# Editing a minibinder against a helix-turn-helix protein

The target is a helix-turn-helix type 11 domain-containing protein from the Terrabacteria group.

Target sequence: MDGGEDAQGANDDISKCNNCTLDCTLEELTLLRLLVSEPTMTQKQLAEALGVSERTVKTRTVDLQTRQLLHREGGRRNGRWVVPSVVQDELGVAG

Starting binder: SEDEEIKKIIRALQSGNLQKAFFALESLNRNLGRLDKLSVNSMRNLIRTLTDFIKKVAKKSKTKPAKILAKIAAELARELIRYLKKRLKKAQ

Predicted starting complex, target first:
């Protein structure tokens, strides 16, 4: 279990690494965490998980992409979401 | 007070609404320093609530997207429990 000792900037005590300084709404943070865990989720699957419309998911993913907190690799059918590593570090997820 | 704010989070975790619970967990994870100000009783109550949430969340999640959200929510809850237990040991 990564307690944060292996994360960049973390020491033996990782209590400070769990704070997030991203300027994101809770809804945006939730979406980013889902995409780190499952980068191939479709907008339909994201909408189902989040309990919102597909239009809402589209708006949020477009906003995050514009802000360079999220981008898409590949085509629509075979694409996947990418959360930049600096954003993952702010979420407290190594990788 | 932080003790009063935690009551809202406890209600969200007990609500049966996975999205509402997840938002509450994310809010705490975003600012762990809020937990440092809690009374010992509030910390214990929150640990119990988080533990119960983890036990129940997998049983209530039936679709693949809901299971993914539940898995992440449980991970966030476990991180919060670990943090709170560490704080309780220092408070003794």
């Amino acid at each position: 279990m990564d307690g944060g000792e292996d994360a960049q900037g973390a020491n033996d005590d990782i209590s400070k690494c769990n704070n997030c300084t991203l300027d994101c709404t809770l809804e945006e943070l939730t979406l980013l965490r889902l995409l780190v865990s499952e980068p191939t989720m479709t907008q339909k699957q994201l909408a189902e998980a989040l309990g919102v419309s597909e239009r809402t998911v589209k708006t949020r993913t477009v906003d995050l992409q514009t802000r360079q907190l999220l981008h898409r690799e590949g085509g629509r059918r075979n694409g996947r979401w990418v959360v930049p590593s600096v954003v993952q570090d702010e979420l407290g997820v190594a990788g | 007070s932080e003790d009063e704010e935690i009551k809202k989070i406890i209600r969200a975790l007990q609500s049966g609404n996975l999205q509402k619970a997840f938002f509450a967990l994310e809010s705490l994870n975003r600012n762990l320093g809020r937990l440092d100000k809690l009374s010992v009783n509030s910390m214990r109550n929150l640990i119990r609530t988080l533990t119960d949430f983890i036990k129940k969340v997998a049983k209530k999640s039936k679709t693949k997207p809901a299971k993914i959200l539940a898995k992440i929510a449980a991970e966030l809850a476990r991180e919060l429990i670990r943090y709170l237990k560490k704080r309780l040991k220092k408070a003794q």

All structures and binding effects here are computed predictions, not measurements.

## Trial 1

Problem: The starting binder has no dependable pose, so its Phe22 has no known contacts. Would Phe22Tyr help or hurt the interaction?

Solution: Help, the prediction says, and the edit is kept. Tyr22 rests against target Thr30. Its added hydroxyl may suit a partly polar surface, though no specific hydrogen bond stands out.

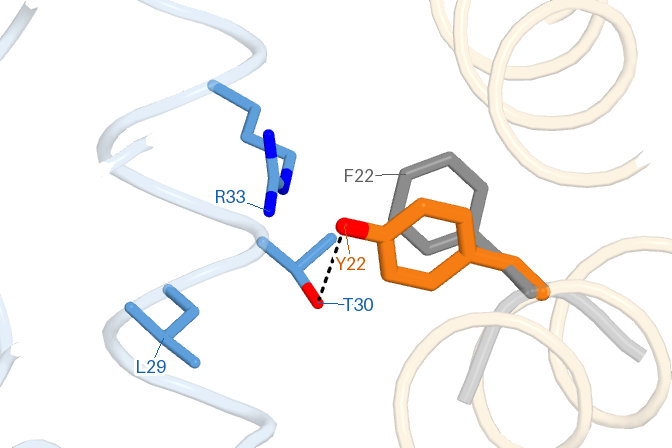
Phe22Tyr beside target Leu29, Thr30 and Arg33, with the old side chain gray, the new one orange and target residues blue. These views use one predicted model apiece and draw its polar contacts as dashes; the description keeps to bonds found in a majority of the models.

## Trial 2

Problem: Binder Ile68 touches target Glu38 and Met41, Leu69 touches target Leu34, and Leu76 grazes target Arg33. After Ile68His + Leu69Glu + Leu76Phe, how well does it bind?

Solution: Far less well than the best design so far, by prediction. No reliable pose remains. Putting polar and charged groups against the target's greasy Met41 and Leu34 is a likely cause.

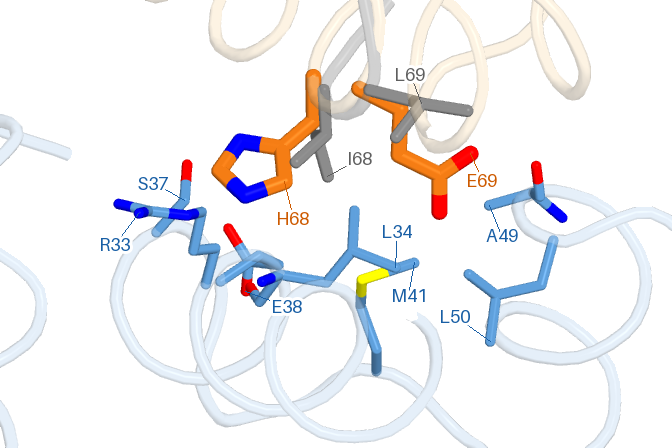
Leu69Glu and Ile68His near target Leu34, Glu38 and Met41.

## Trial 3

Problem: Binder Tyr22 contacts target Thr30, Lys64 pairs with target Glu38, and Lys85 has no lasting partner. How does Tyr22Phe + Lys64Ser + Lys85Arg affect the bound state?

Solution: The modelled complex is strongly destabilised and loses its defined pose. Undoing the first trial's gain may be enough, but removing the Lys64 salt bridge could contribute.

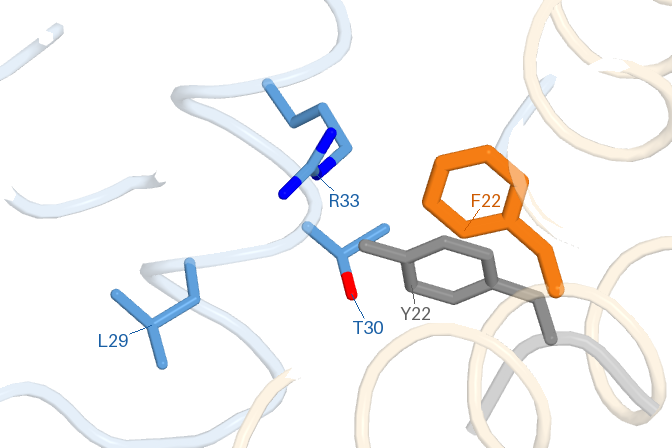
Tyr22Phe beside target Leu29, Thr30 and Arg33.

## Trial 4

Problem: Binder Arg30 lies against target Leu26 and Leu29. Would Arg30Lys help or hurt?

Solution: It is predicted to hurt badly, leaving the pose uncertain. Charge is conserved, so perhaps lysine covers the leucines less well, but the contacts do not explain so large a drop.

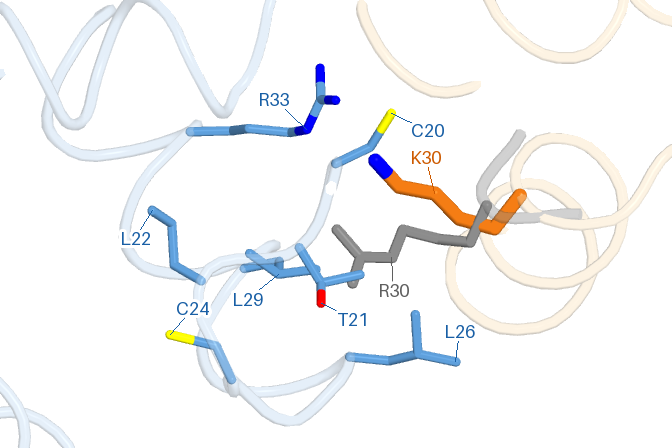
Arg30Lys near target Leu26, Leu29 and Arg33.

## Trial 5

Problem: Binder Gln19 hydrogen-bonds to the backbone of target Glu48 and Ala49 and nestles against Ala49, Leu50 and Gly51. How well does the Gln19Trp variant bind?

Solution: Probably much less well, as no convincing pose is found. Glutamine's slim amide can donate hydrogen bonds to backbone carbonyls at a helix end, and a bulky indole is unlikely to fit the same way.

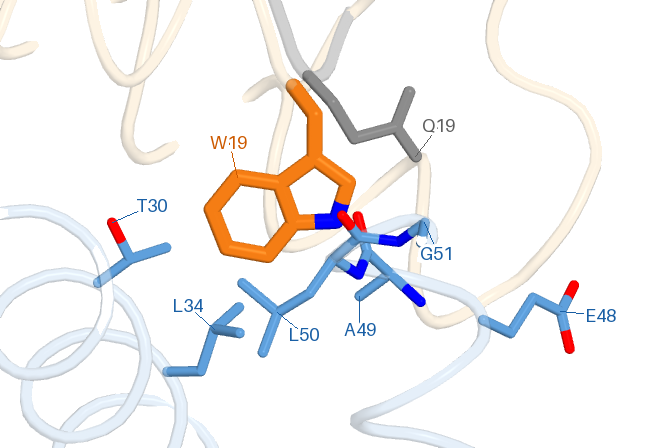
Gln19Trp near target Glu48, Ala49, Leu50 and Gly51.

## Trial 6

Problem: Binder Ser27 brushes target Leu26, Thr63 hydrogen-bonds to target Glu48, and Lys64 pairs with target Glu38. What is the impact of Ser27Asp + Thr63Trp + Lys64Glu?

Solution: The predicted bound state is greatly destabilised, with no settled pose. Trp63 removes a bonding hydroxyl and Glu64 puts like charges together, so either could be responsible.

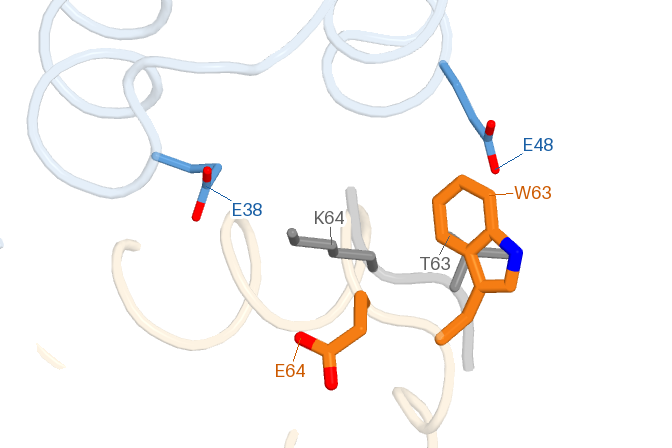
Thr63Trp and Lys64Glu near target Glu38 and Glu48.

## Trial 7

Problem: Binder Tyr22 touches target Thr30, Phe23 covers target Leu26 and Glu27, and Lys56 makes no steady contact. Would Tyr22Phe + Phe23Glu + Lys56Asn help or hurt?

Solution: Hurt, and severely, in the prediction. The binder has no clear placement. The Tyr22 hydroxyl is gone again, and Glu23 may be repelled by target Glu27.

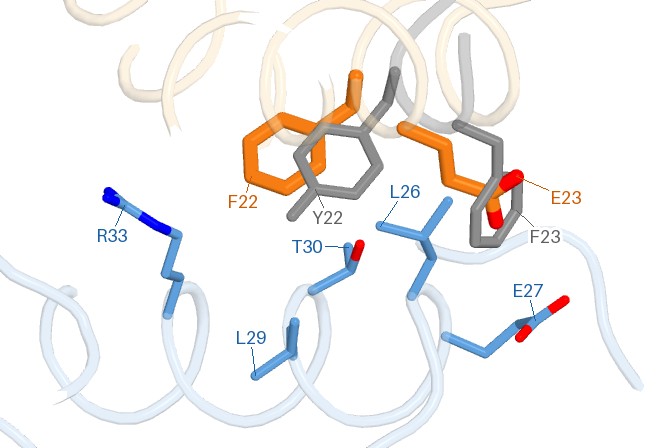
Phe23Glu and Tyr22Phe near target Leu26, Glu27 and Thr30.

## Trial 8

Problem: Binder Arg30 meets target Leu26 and Leu29, Ile68 meets target Glu38 and Met41, and Glu75 skims target Ala94. After Arg30Lys + Ile68Thr + Glu75Asn, how well does it bind?

Solution: Probably far less well, with no trustworthy pose. Arg30Lys did as much alone, so this says little about the other edits.

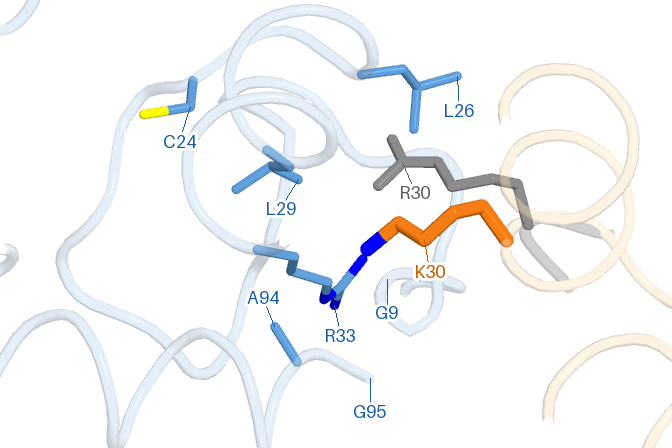
Arg30Lys near target Cys24, Leu26 and Leu29.

## Trial 9

Problem: Binder Glu75 only just reaches target Ala94. How would you characterise the impact of Glu75Asp?

Solution: The computed bound state is essentially unaltered, and the edit is not kept. Asp75 grazes target Val93 instead, and trading one marginal contact for another seems to matter little.

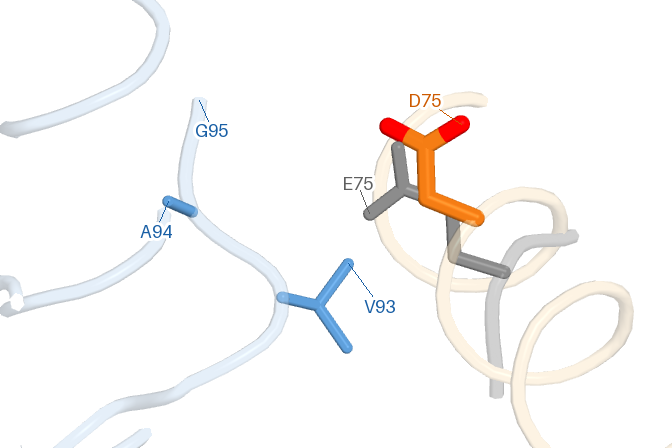
Glu75Asp beside target Val93, Ala94 and Gly95.

## Trial 10

Problem: Binder Tyr22 touches target Thr30, and Ser27 brushes target Leu26. Binder Glu26 also touches that leucine and forms a salt bridge with target Arg33. Would Tyr22Asn + Glu26Asp + Ser27Ile help or hurt?

Solution: A large loss is predicted, and the pose becomes unreliable. The shorter side chains at 22 and 26 may no longer reach the target helix.

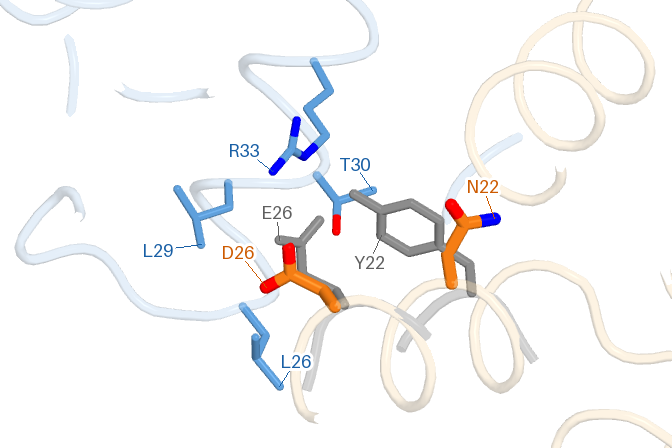
Glu26Asp and Tyr22Asn near target Leu26, Thr30 and Arg33.

## Trial 11

Problem: Binder Phe23 covers target Leu26 and Glu27, Leu50 has no regular target contact, and Ile72 sits against target Arg33 and Leu34. After Phe23Arg + Leu50Gln + Ile72Val, how well does it bind?

Solution: Far better, by prediction, and this becomes the best design so far. Arg23 still touches target Leu26 and adds a salt bridge to Glu27. Val72 keeps the same neighbours, Gln50 stays off the interface, and Tyr22 now leans on target Arg33. The charge pair is an appealing explanation, though it is not tested alone.

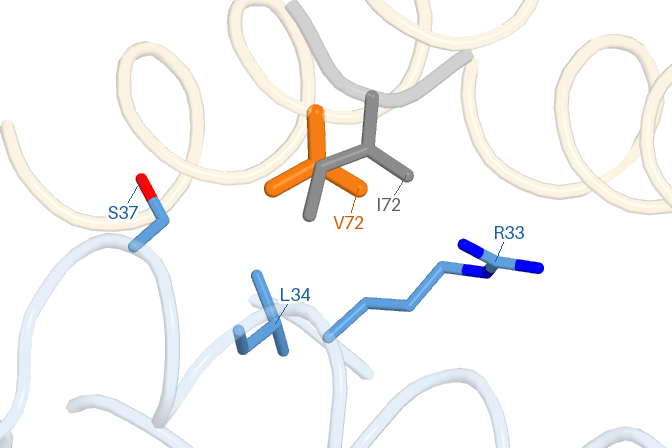
Ile72Val beside target Arg33, Leu34 and Ser37.

## Trial 12

Problem: Binder Lys71 makes glancing contact with target Ser37. What does Lys71Arg do to the bound state?

Solution: Its predicted stability hardly changes, so Lys71 stays. Arg71 hydrogen-bonds to the side chain and backbone of target Ser37 and pairs with Glu38. Those bonds may only repay the cost of displacing water.

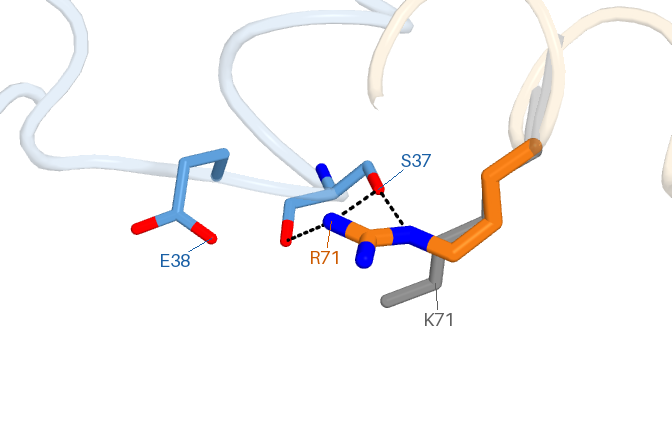
Lys71Arg beside target Ser37 and Glu38.

## Trial 13

Problem: Binder Glu26 touches target Leu26 and Leu29 and pairs with Arg33. Binder Asn29 grazes several target residues, including Leu91, while Gly33 has no steady partner. Would Glu26Met + Asn29Gln + Gly33Ser help or hurt?

Solution: Help, according to the model, and all three carry forward. The pose shifts. Met26 lies across target Leu29, Thr30 and Arg33, Gln29 bonds to the backbone of target Leu91, and Ser33 remains unengaged. Tyr22 trades a hydrogen bond with target Arg33 for one to the Thr30 backbone and reaches Leu34. Nonpolar packing may be worth more here than the lost salt bridge.

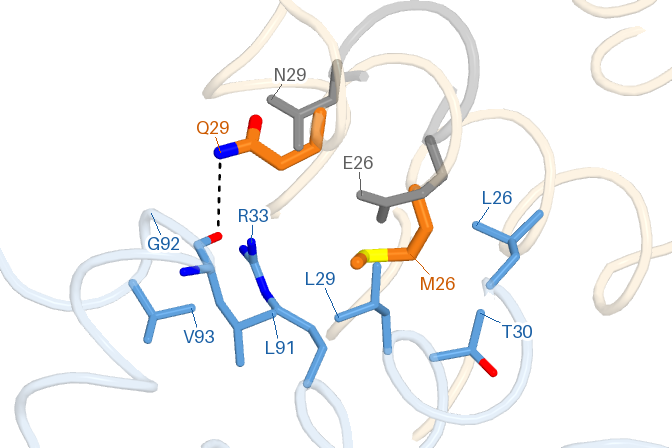
Glu26Met and Asn29Gln near target Leu29, Thr30, Arg33 and Leu91.

## Trial 14

Problem: Binder Ser27 touches target Leu26, Arg30 touches target Leu29 and bonds to the Cys24 backbone, and Lys71 now pairs with target Glu38. After Ser27Phe + Arg30Leu + Lys71Arg, how well does it bind?

Solution: Probably better, and the edits are kept. Leu30 sits on target Leu29, Phe27 only skims target Leu26, and Arg71 retains the salt bridge. Binder Glu75 gains a pairing with target Arg33, while Gln29 loses its backbone bond. Leucine against leucine may help, and position 30 evidently needs no charge in this setting.

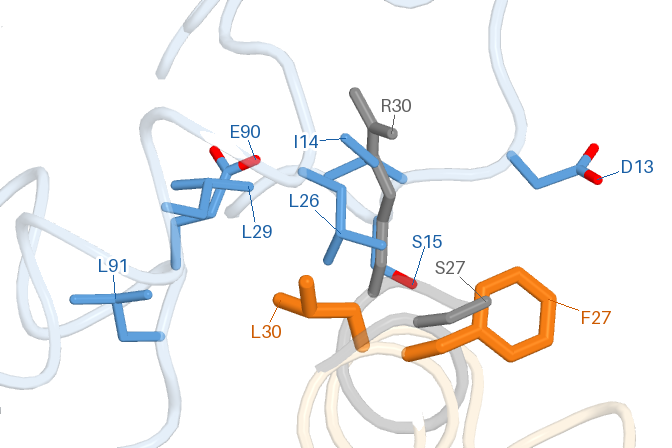
Arg30Leu and Ser27Phe near target Leu26 and Leu29.

## Trial 15

Problem: Binder Phe27 skims target Leu26, Arg34 has no lasting contact, and Pro65 fits against target Gln45, Glu48 and Ala49. What is the impact of Phe27Tyr + Arg34Pro + Pro65Tyr?

Solution: The modelled bound state is sharply destabilised. Tyr65 gains a hydrogen bond to target Gln45, but binder Gln19 and Thr63 lose theirs to target Glu48, and Tyr22 leaves target Leu34. The larger ring at 65 may prise the surfaces apart, or Pro34 may distort its helix.

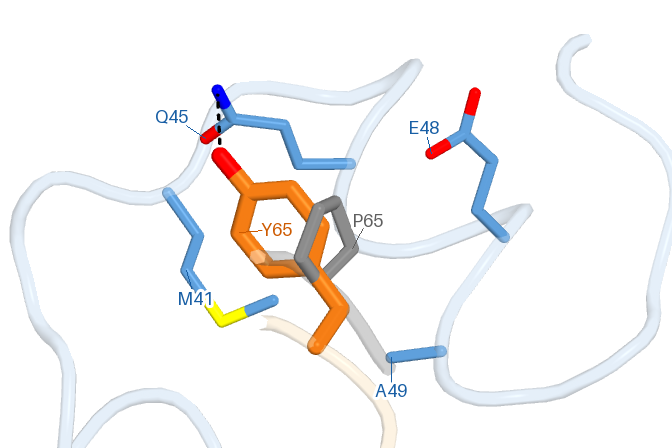
Pro65Tyr near target Gln45, Glu48 and Ala49.

## Trial 16

Problem: Binder Gln19 bonds to the backbone of target Glu48 and Ala49. Tyr22 bonds to the target's Thr30 backbone and touches Leu34 and Leu50, while Pro65 meets target Gln45, Glu48 and Ala49. Would Gln19Trp + Tyr22Met + Pro65Lys help or hurt?

Solution: They are expected to hurt greatly, and no firm pose survives. Gln19Trp was already damaging alone, and methionine cannot supply tyrosine's hydroxyl.

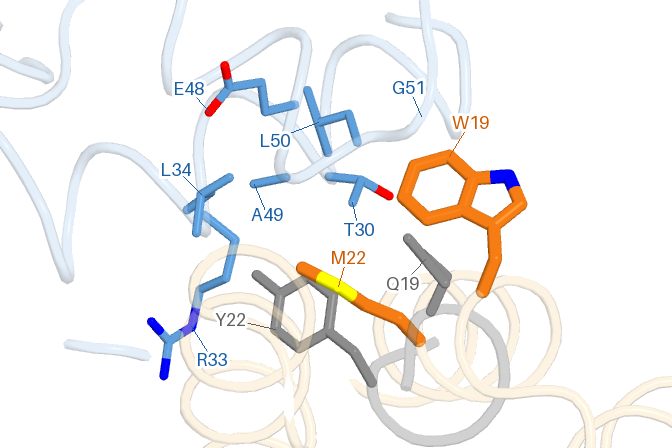
Gln19Trp and Tyr22Met near target Thr30, Leu34, Glu48 and Ala49.

## What this target wants

The best design comes from trial 14 and includes the edits of trials 1, 11 and 13. It is predicted to bind far better than the start, with a well-defined interface.

Final binder: SEDEEIKKIIRALQSGNLQKAYRALMFLQLNLSRLDKLSVNSMRNLIRTQTDFIKKVAKKSKTKPAKILARVAAELARELIRYLKKRLKKAQ

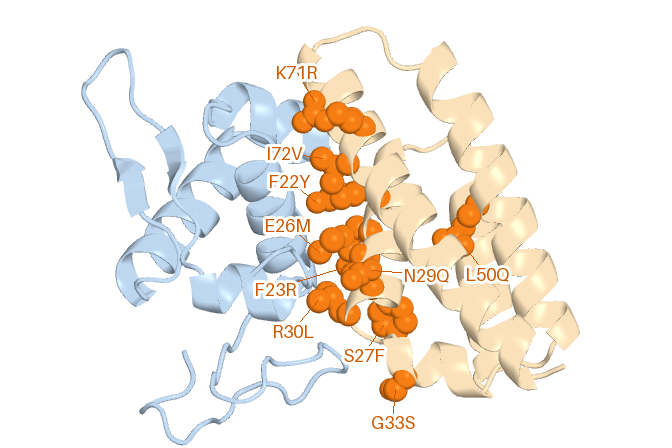
The final complex, with the target pale blue, the binder pale orange and side chains that differ from the start as orange spheres.

The predictions favor glutamine at binder position 19 and tyrosine at 22, both hydrogen-bonding to the target's backbone. These have the most direct support, since each position was edited alone.

Other preferences are inferred from grouped edits and contacts. Nonpolar Met26 and Leu30 cover target Leu29, while Ile68, Leu69 and Val72 cover target Met41 and Leu34. Small Thr63 and compact Pro65 fit beside target Glu48. Complementary charges complete the interface, with binder Arg23 facing Glu27, Arg71 or lysine facing Glu38, and Glu75 facing Arg33.

The predictions argue against tryptophan at 19, losing tyrosine at 22 and lysine at 30. More tentatively, they discourage polar residues at 68 and 69, acids facing the target's glutamates, bulk at 63 or 65, and proline within a helix at 34.